Substitutions in a nanobody against a Paenibacillus DUF2564 protein

The target is a DUF2564 domain-containing protein from Paenibacillus: MSRYDSSLQSQNPISQAQNSVEKAHNAVKQAESHPSGQMIEQAEAAVEKAQRSIEQASLSHNQEPVQLAADMLAEDESSLHSLKPIEE

The starting binder is this nanobody: QVQLVESGGGLVQAGGSLRLSCAASGFSVSKPLNAWYRQAPGKQRELVAAIDRDGSLQYADFVKGRFTISRGNAKNTVYLQMNSLSVEDTAVYYCATVLFIYLSRIEKYWGQGTQVTVSS

Predicted starting complex, target first:
């Protein structure tokens, strides 16, 4: 039985959404640790990209992992919004 | 309240055309991903076409250039133009949208479906 299957890594929308959510989570954590306008903008962009990936994954039949990814992203989005006191 | 209402289905002879409409309320069709699905008796519901917020289009392989998804933002409606229909296209067609809602994250909404029947 082969231990390798490298043919699936770029075409699975659910995996792409999970990866984008992980990247968004990391960006939000970095913005929490080192708040700045640039770090917050980068985290916002990562959250938006993850939302688009979740939308694509939601076209799939299997909704359970899609909903889980969306739940995780929503928590990060809420944390990010709590960081946004910006002086003018 | 989010609502999707399909229309335009009916009986058509093979080789014919139909235009399905999905009138949306409670949100703007320009914002979310919108899609058409179909379900034939005894089969799983399957994706037919999708259009995202940037206007990027996706079609199932079985469409083979015969169908076109579009949206009319002024009429808040999503369309599916279906040409060169065959008996295999007989199904209930559903429109769907995916919305991010406050703190509840993501919800997928469905219309009631419109029957398309293709006779040979």
């Amino acid at each position: 039985m082969s231990r390798y299957d490298s043919s699936l890594q770029s075409q699975n929308p659910i995996s792409q959404a999970q990866n984008s959510v992980e990247k968004a989570h990391n960006a939000v954590k970095q913005a929490e640790s080192h708040p700045s306008g640039q770090m917050i903008e980068q985290a916002e962009a990562a959250v938006e990209k993850a939302q688009r990936s979740i939308e694509q994954a939601s076209l799939s039949h299997n909704q359970e992992p899609v909903q889980l990814a969306a739940d995780m992203l929503a928590e990060d989005e809420s944390s990010l919004h709590s960081l946004k006191p910006i002086e003018e | 309240q989010v609502q999707l209402v399909e229309s335009g289905g009916g009986l058509v002879q093979a080789g014919g055309s139909l235009r399905l409409s999905c009138a949306a309320s409670g949100f703007s069709v320009s914002k979310p991903l919108n899609a058409w699905y179909r379900q034939a008796p005894g089969k799983q519901r399957e994706l037919v076409a999708a259009i995202d917020r940037d206007g990027s289009l996706q079609y199932a392989d079985f469409v083979k250039g015969r169908f076109t998804i579009s949206r009319g933002n002024a009429k808040n409606t999503v369309y599916l133009q279906m040409n060169s229909l065959s008996v295999e296209d007989t199904a209930v067609y559903y429109c769907a949208t995916v919305l991010f809602i406050y703190l509840s994250r993501i919800e997928k909404y469905w219309g009631q479906g419109t029957q398309v029947t293709v006779s040979s």

The site is mostly helical. One stretch of the target presents Gln51, Arg52, Ile54, Glu55, Gln56, Ser58 and Leu59, and beyond a short loop another presents Gln67, Ala70, Asp71, Leu73, Ala74 and Glu77. Numbering is sequential along each chain and follows no antibody scheme. All structures and binding outcomes here come from computation, not measurement.

At the start, binder Leu33 in CDR1, Ala50 in CDR2 and framework residues Tyr37 and Leu47 gather around target Leu59. CDR2 also makes polar contacts with target Arg52, Glu55 and Gln56, while CDR3 spans both stretches. Each variant is compared with the parent sequence, meaning the best design so far.

1. Q: What happens when CDR3 takes F100R and I106V together? A: The pair is predicted to improve binding. Binder Phe100 lies against target Gln51, Ile54 and Glu55, whereas Arg100 keeps Gln51 and forms a salt bridge with target Glu77. Binder Ile106 rests on target Ile54 and Ala70, but the shorter valine only grazes the surface. The new charge pair plausibly outweighs the lost packing, though this variant cannot separate the substitutions. Both are carried forward.

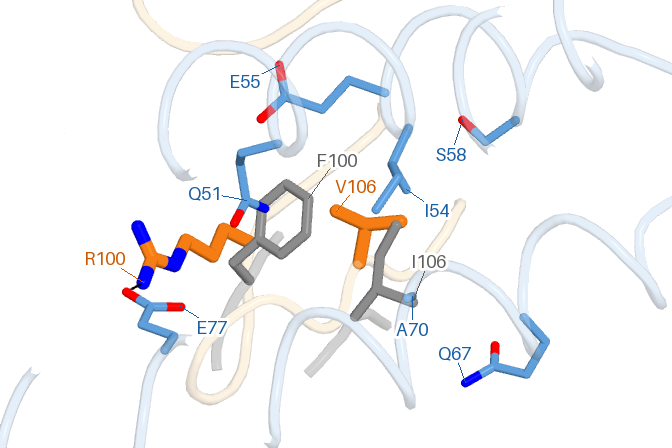
F100R and I106V, with old side chains in gray, new ones in orange and target residues, including Gln51, Ile54 and Glu77, in blue. These views use one predicted model apiece and draw its polar contacts as dashes; a bond that most other predictions lack is treated as absent in the text.

2. Q: How do S28T in CDR1 and L57P in CDR2 fare? A: Together they are predicted to impair binding, so the parent sequence stays. Neither position holds a steady contact with the target, before or after, but binder Asp52 loses its hydrogen bond to target Gln56. Proline restricts the backbone and may disturb CDR2, although either substitution could be responsible.

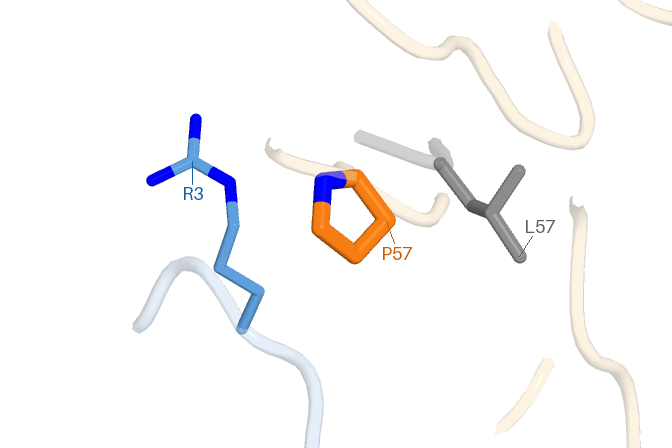
L57P, shown with target Arg3.

3. Q: What about S104Y with R105N, both in CDR3? A: This variant is predicted to impair binding and is dropped. Binder Ser104 hydrogen-bonds to target Gln51 and Glu77 while nestling against Leu73 and Ala74. Tyrosine still touches target Ala74 and Glu77 but makes none of those bonds. Meanwhile, the neutral binder Asn105 gives up arginine's salt bridge to target Asp71. Either loss could matter.

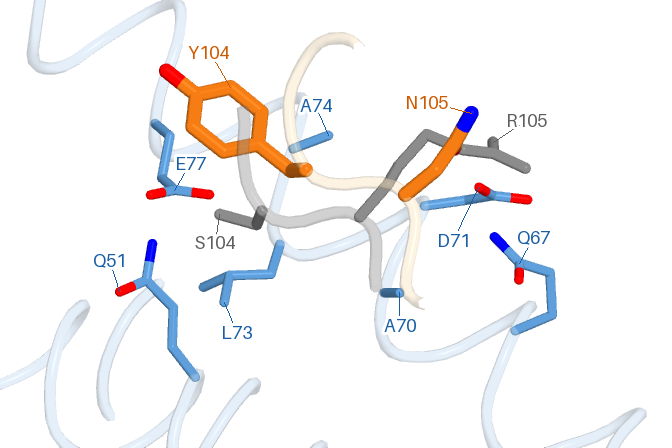
S104Y and R105N, with target residues including Gln51, Asp71 and Glu77.

4. Q: And if only the serine changes, as S104V? A: That is predicted to impair binding, and serine stays. Valine makes no lasting contact with the target, so both the hydrogen bonds and the packing of binder Ser104 disappear. Valine is branched and has no hydroxyl, which suggests that this spot suits a small polar side chain.

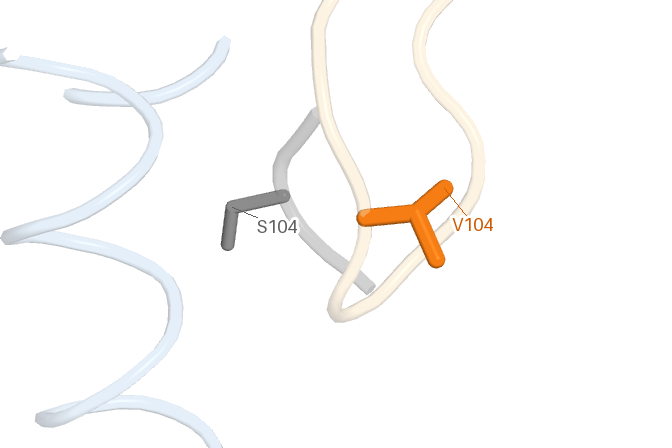
S104V, with the old binder laid onto the new pose and no target residue near enough to draw.

5. Q: What does D52Q do in CDR2? A: It is predicted to impair binding and is not kept. Binder Gln52 preserves the hydrogen bond to target Gln56 and removes a negative charge from beside target Glu55. That looks harmless or even helpful, so these contacts do not explain the result. Binder Leu33 does lose touch with target Gln56, perhaps because the longer side chain shifts the local fit.

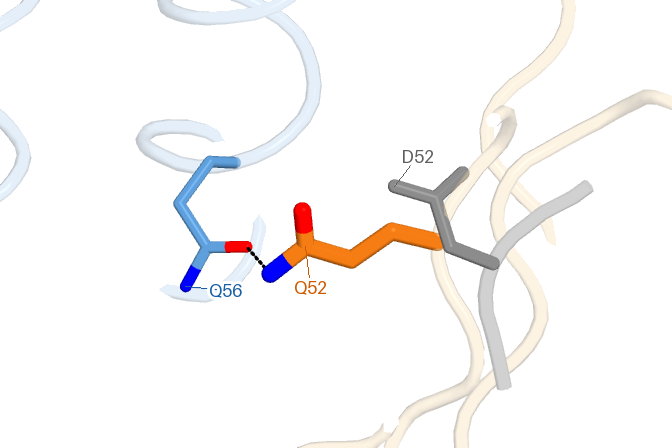
D52Q, shown with target Gln56.

6. Q: What follows from P32N in CDR1? A: The substitution is predicted to improve binding, and it joins the parent sequence. Neither proline nor asparagine has a stable target contact here, but the next binder residue, Leu33, gains packing against target Glu55. Releasing proline's backbone constraint may let that neighbour settle more closely, which would be an indirect effect.

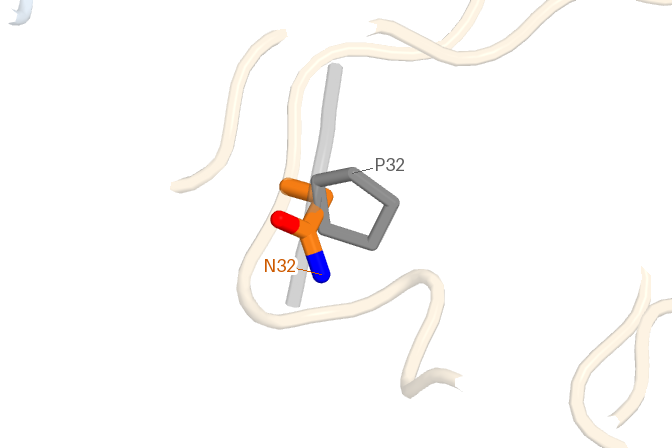
P32N, with no target residue close enough to draw.

7. Q: How does the interface respond to L33Y in CDR1? A: Tyrosine is predicted to impair binding, so leucine remains. Both side chains touch target Glu55, Gln56 and Leu59. With tyrosine, however, binder Tyr37 loses its hydrogen bond to the backbone of target Leu59, and binder Leu47 loses its packing on the same residue. The larger ring may displace target Leu59, which now meets binder Ala96.

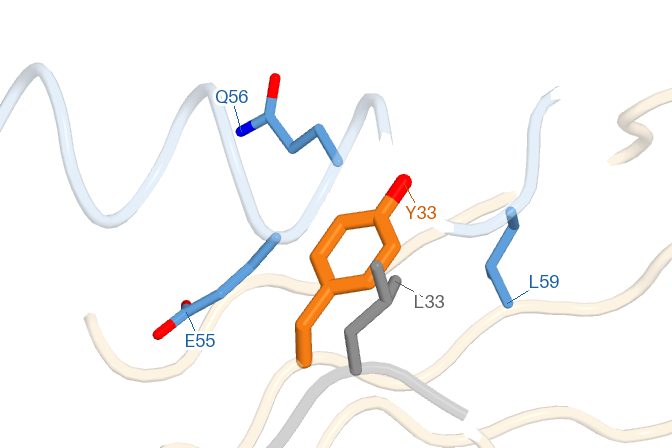
L33Y, shown with target Glu55, Gln56 and Leu59.

8. Q: What is the effect of R100K? A: It is predicted to leave binding about the same, and the parent sequence keeps arginine. Binder Lys100 reproduces both the packing against target Gln51 and the salt bridge with target Glu77. The useful feature therefore seems to be a positive charge on a long, flexible side chain.

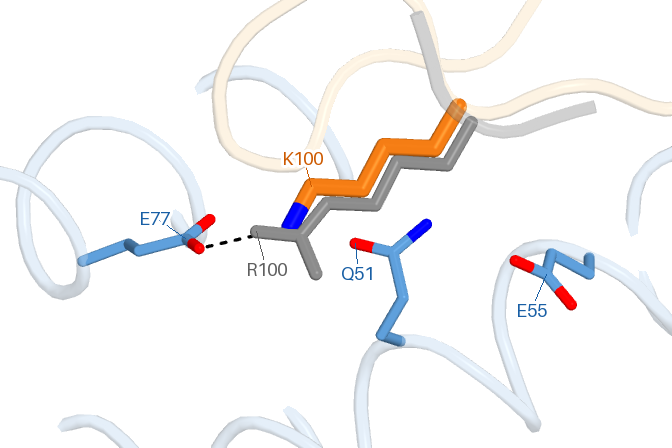
R100K, shown with target Gln51, Glu55 and Glu77.

9. Q: Back in CDR1, what does L33H do? A: It is predicted to impair binding severely and is discarded. Binder His33 keeps contact with target Gln56 but lets go of Glu55 and Leu59. As with tyrosine, binder Tyr37 and Leu47 also lose their hold on target Leu59. Both rings seem to upset this cluster, and the more polar histidine additionally fails to replace leucine's hydrophobic packing.

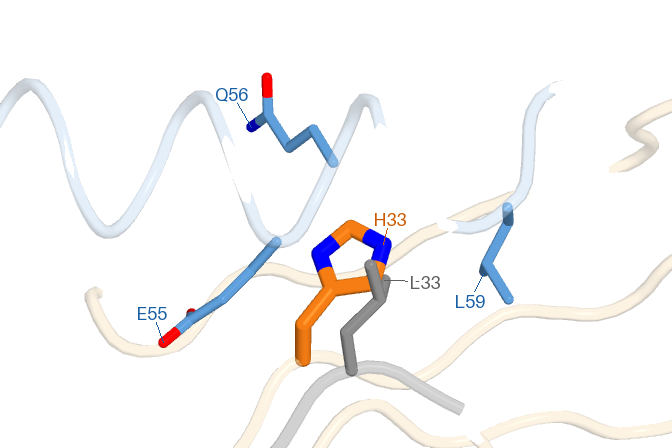
L33H, shown with target Glu55, Gln56 and Leu59.

10. Q: Where does R53K in CDR2 leave the design? A: Predicted binding is essentially unchanged, and arginine is retained. Either side chain lies against target Arg52 despite their like charges. Binder Lys53 also forms a salt bridge with target Glu55, and binder Asp52 and Asp54 pair with target Arg52. Additional salt bridges need not bring a net gain, possibly because charged groups must shed water to form them.

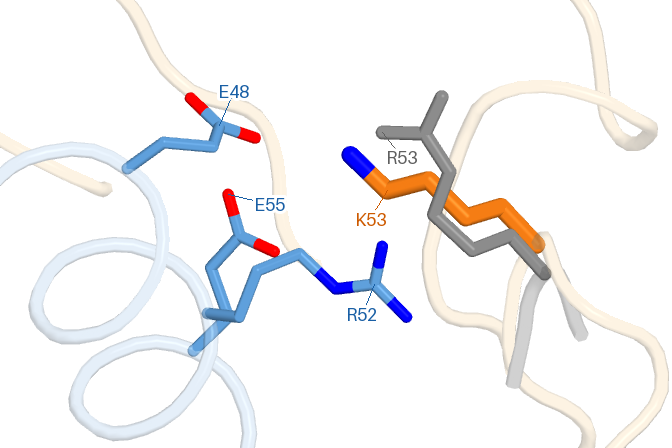
R53K, shown with target Glu48, Arg52 and Glu55.

11. Q: What if D52G takes away a CDR2 side chain? A: This is predicted to impair binding greatly, so aspartate stays. Binder Asp52 hydrogen-bonds to target Gln56, while glycine holds no steady contact. Glutamine, which keeps that bond, costs less, so the bond probably contributes. Glycine may also make the loop more flexible.

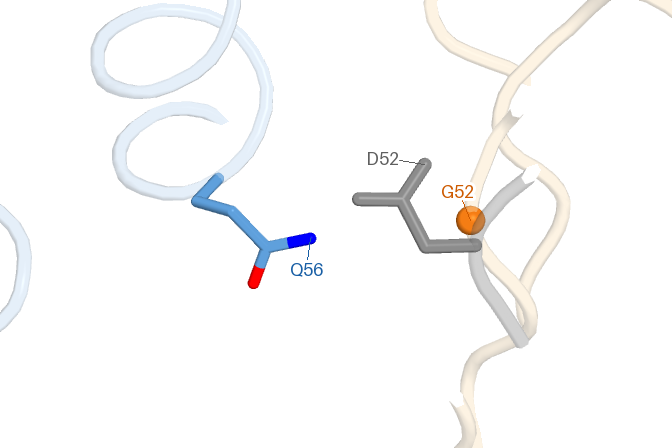
D52G, shown with target Gln56.

12. Q: What if L103G takes away a CDR3 side chain? A: This is predicted to improve binding, and glycine enters the parent sequence. Binder Leu103 lies against target Ala74 and Glu77, whereas Gly103 only brushes Ala74. Its neighbours gain packing, binder Ser104 with target Ala70 and binder Arg105 with target Gln67. Less bulk or a freer backbone may let the loop sit better on the helix.

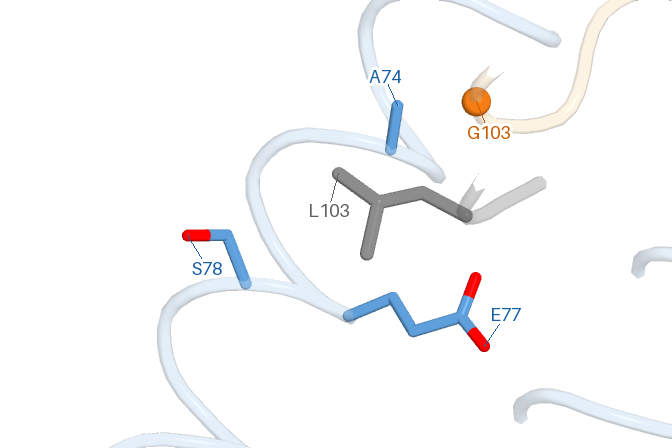
L103G, shown with target Ala74, Glu77 and Ser78.

13. Q: How does L57P fare by itself? A: Alone, it is predicted to impair binding and is set aside. Binder position 57 again has no regular target contact with either residue, and again binder Asp52 loses its hydrogen bond to target Gln56. The repeated loss supports the idea that proline alters the shape of CDR2.

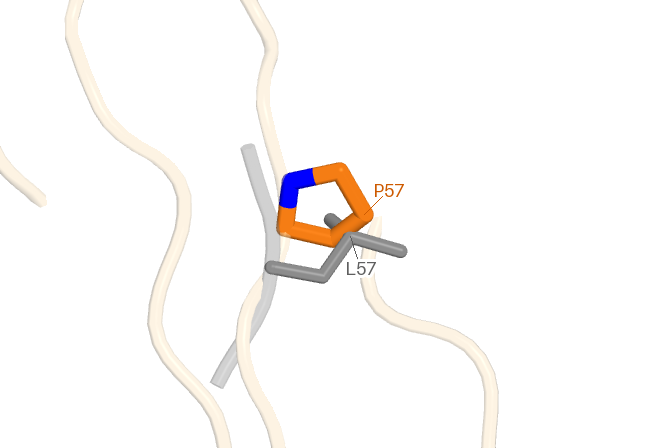
L57P, with no target residue within drawing range.

14. Q: What happens when R100F restores the starting residue? A: The reversal is predicted to impair binding sharply, so arginine stays. Binder Phe100 recovers its packing on target Ile54 and Glu55 but cannot form the salt bridge to Glu77. The backbone hydrogen bond from binder Ser104 to target Gln51 also goes, as does the bond between binder Asp52 and target Gln56. With position 100 isolated, charge appears more valuable than aromatic packing.

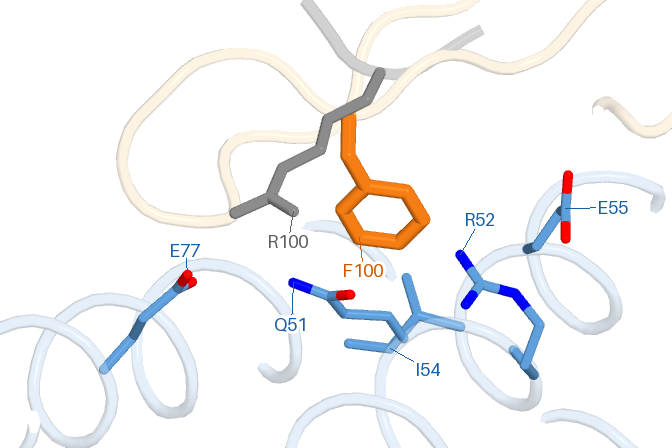
R100F, with target residues including Gln51, Ile54, Glu55 and Glu77.

15. Q: What comes of combining R53M and S104D? A: The combination is predicted to impair binding drastically and is abandoned. In the parent sequence, binder Arg53 pairs with target Glu55, and binder Ser104 hydrogen-bonds to target Gln51 and Glu77. The variant cannot be placed reliably on the target, so its contacts are unknown. Methionine cannot form a salt bridge and aspartate might repel target Glu77, but neither can be singled out.

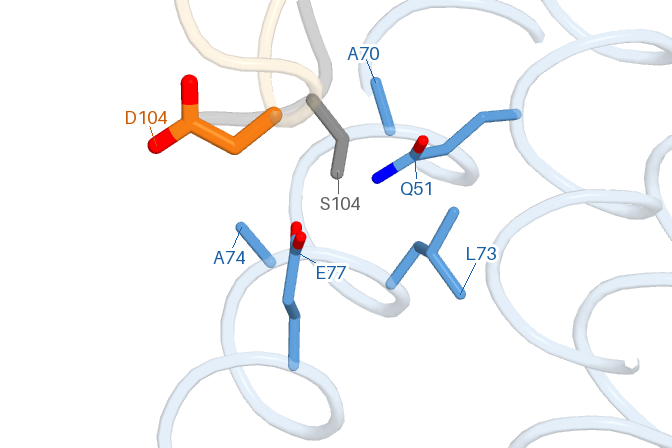
S104D, with target residues including Gln51, Ala74 and Glu77.

16. Q: And D52K together with R105Q? A: They are predicted to impair binding by a wide margin, and neither is kept. Binder Lys52 still hydrogen-bonds to target Gln56, though its charge is reversed. Binder Arg105 has a salt bridge to target Asp71, a hydrogen bond to Gln67 and packing on Gln67 and Ala70, while glutamine merely skims Asp71. That loss is a plausible cause, but the CDR2 substitution may share the blame.

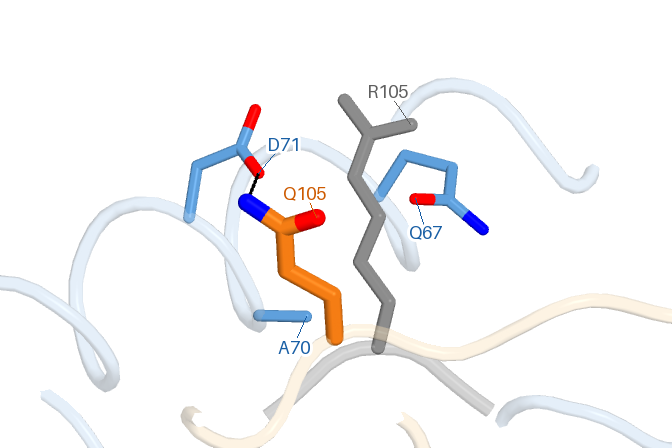
R105Q, shown with target Gln67, Ala70 and Asp71.

17. Q: How does R100H compare with the parent sequence? A: Histidine is predicted to impair binding and is not adopted. Binder His100 touches target Gln51 and Glu55 but lacks arginine's salt bridge to Glu77, and binder Ser104 loses its hydrogen bonds to target Gln51. Histidine is shorter and mostly uncharged at neutral pH, which fits a preference for both reach and positive charge.

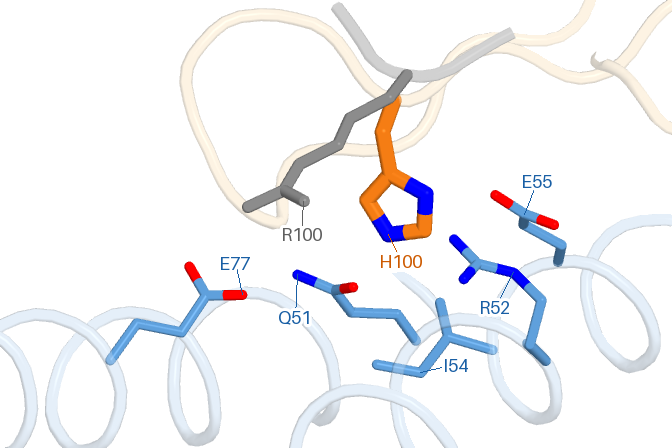
R100H, with target residues including Gln51, Glu55 and Glu77.

The best design carries P32N, F100R, L103G and I106V. Its modelled interface is confident, and the substitutions together are predicted to improve binding greatly over the start.

Its sequence is: QVQLVESGGGLVQAGGSLRLSCAASGFSVSKNLNAWYRQAPGKQRELVAAIDRDGSLQYADFVKGRFTISRGNAKNTVYLQMNSLSVEDTAVYYCATVLRIYGSRVEKYWGQGTQVTVSS

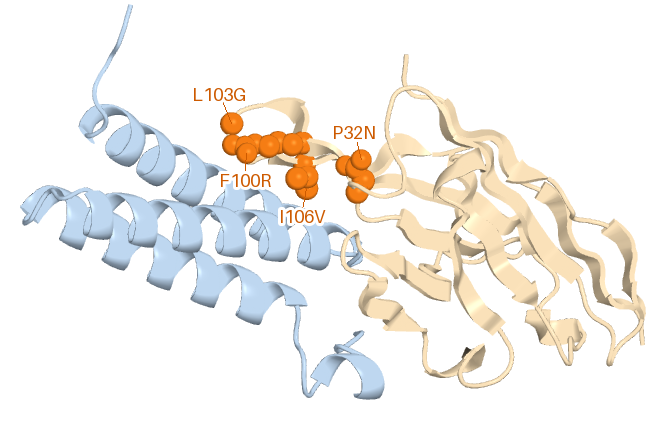
The final complex, with the target in pale blue, the binder in pale orange and side chains that differ from the start as orange spheres.

What does this target want from a binder? In CDR3, the predictions favor a long, positive side chain at position 100, arginine or lysine, to reach target Glu77. They favor a small, polar Ser104 that bonds to target Gln51 and Glu77, with glycine over leucine at binder position 103. Binder Arg105 appears well matched to target Asp71, although it is never changed alone. Binder Val106, also untested alone, rests on target Ile54 and Glu55.

Around target Leu59, the predictions favor an aliphatic binder Leu33, supported by framework Tyr37 and Leu47. In CDR2 they favor Asp52, bonded to target Gln56, and accept arginine or lysine at position 53. They argue against rings at binder positions 33 and 100, valine at 104, and glutamine or glycine at 52. They also disfavor proline at binder positions 32 and 57, where backbone shape seems to matter even without steady contact with the target.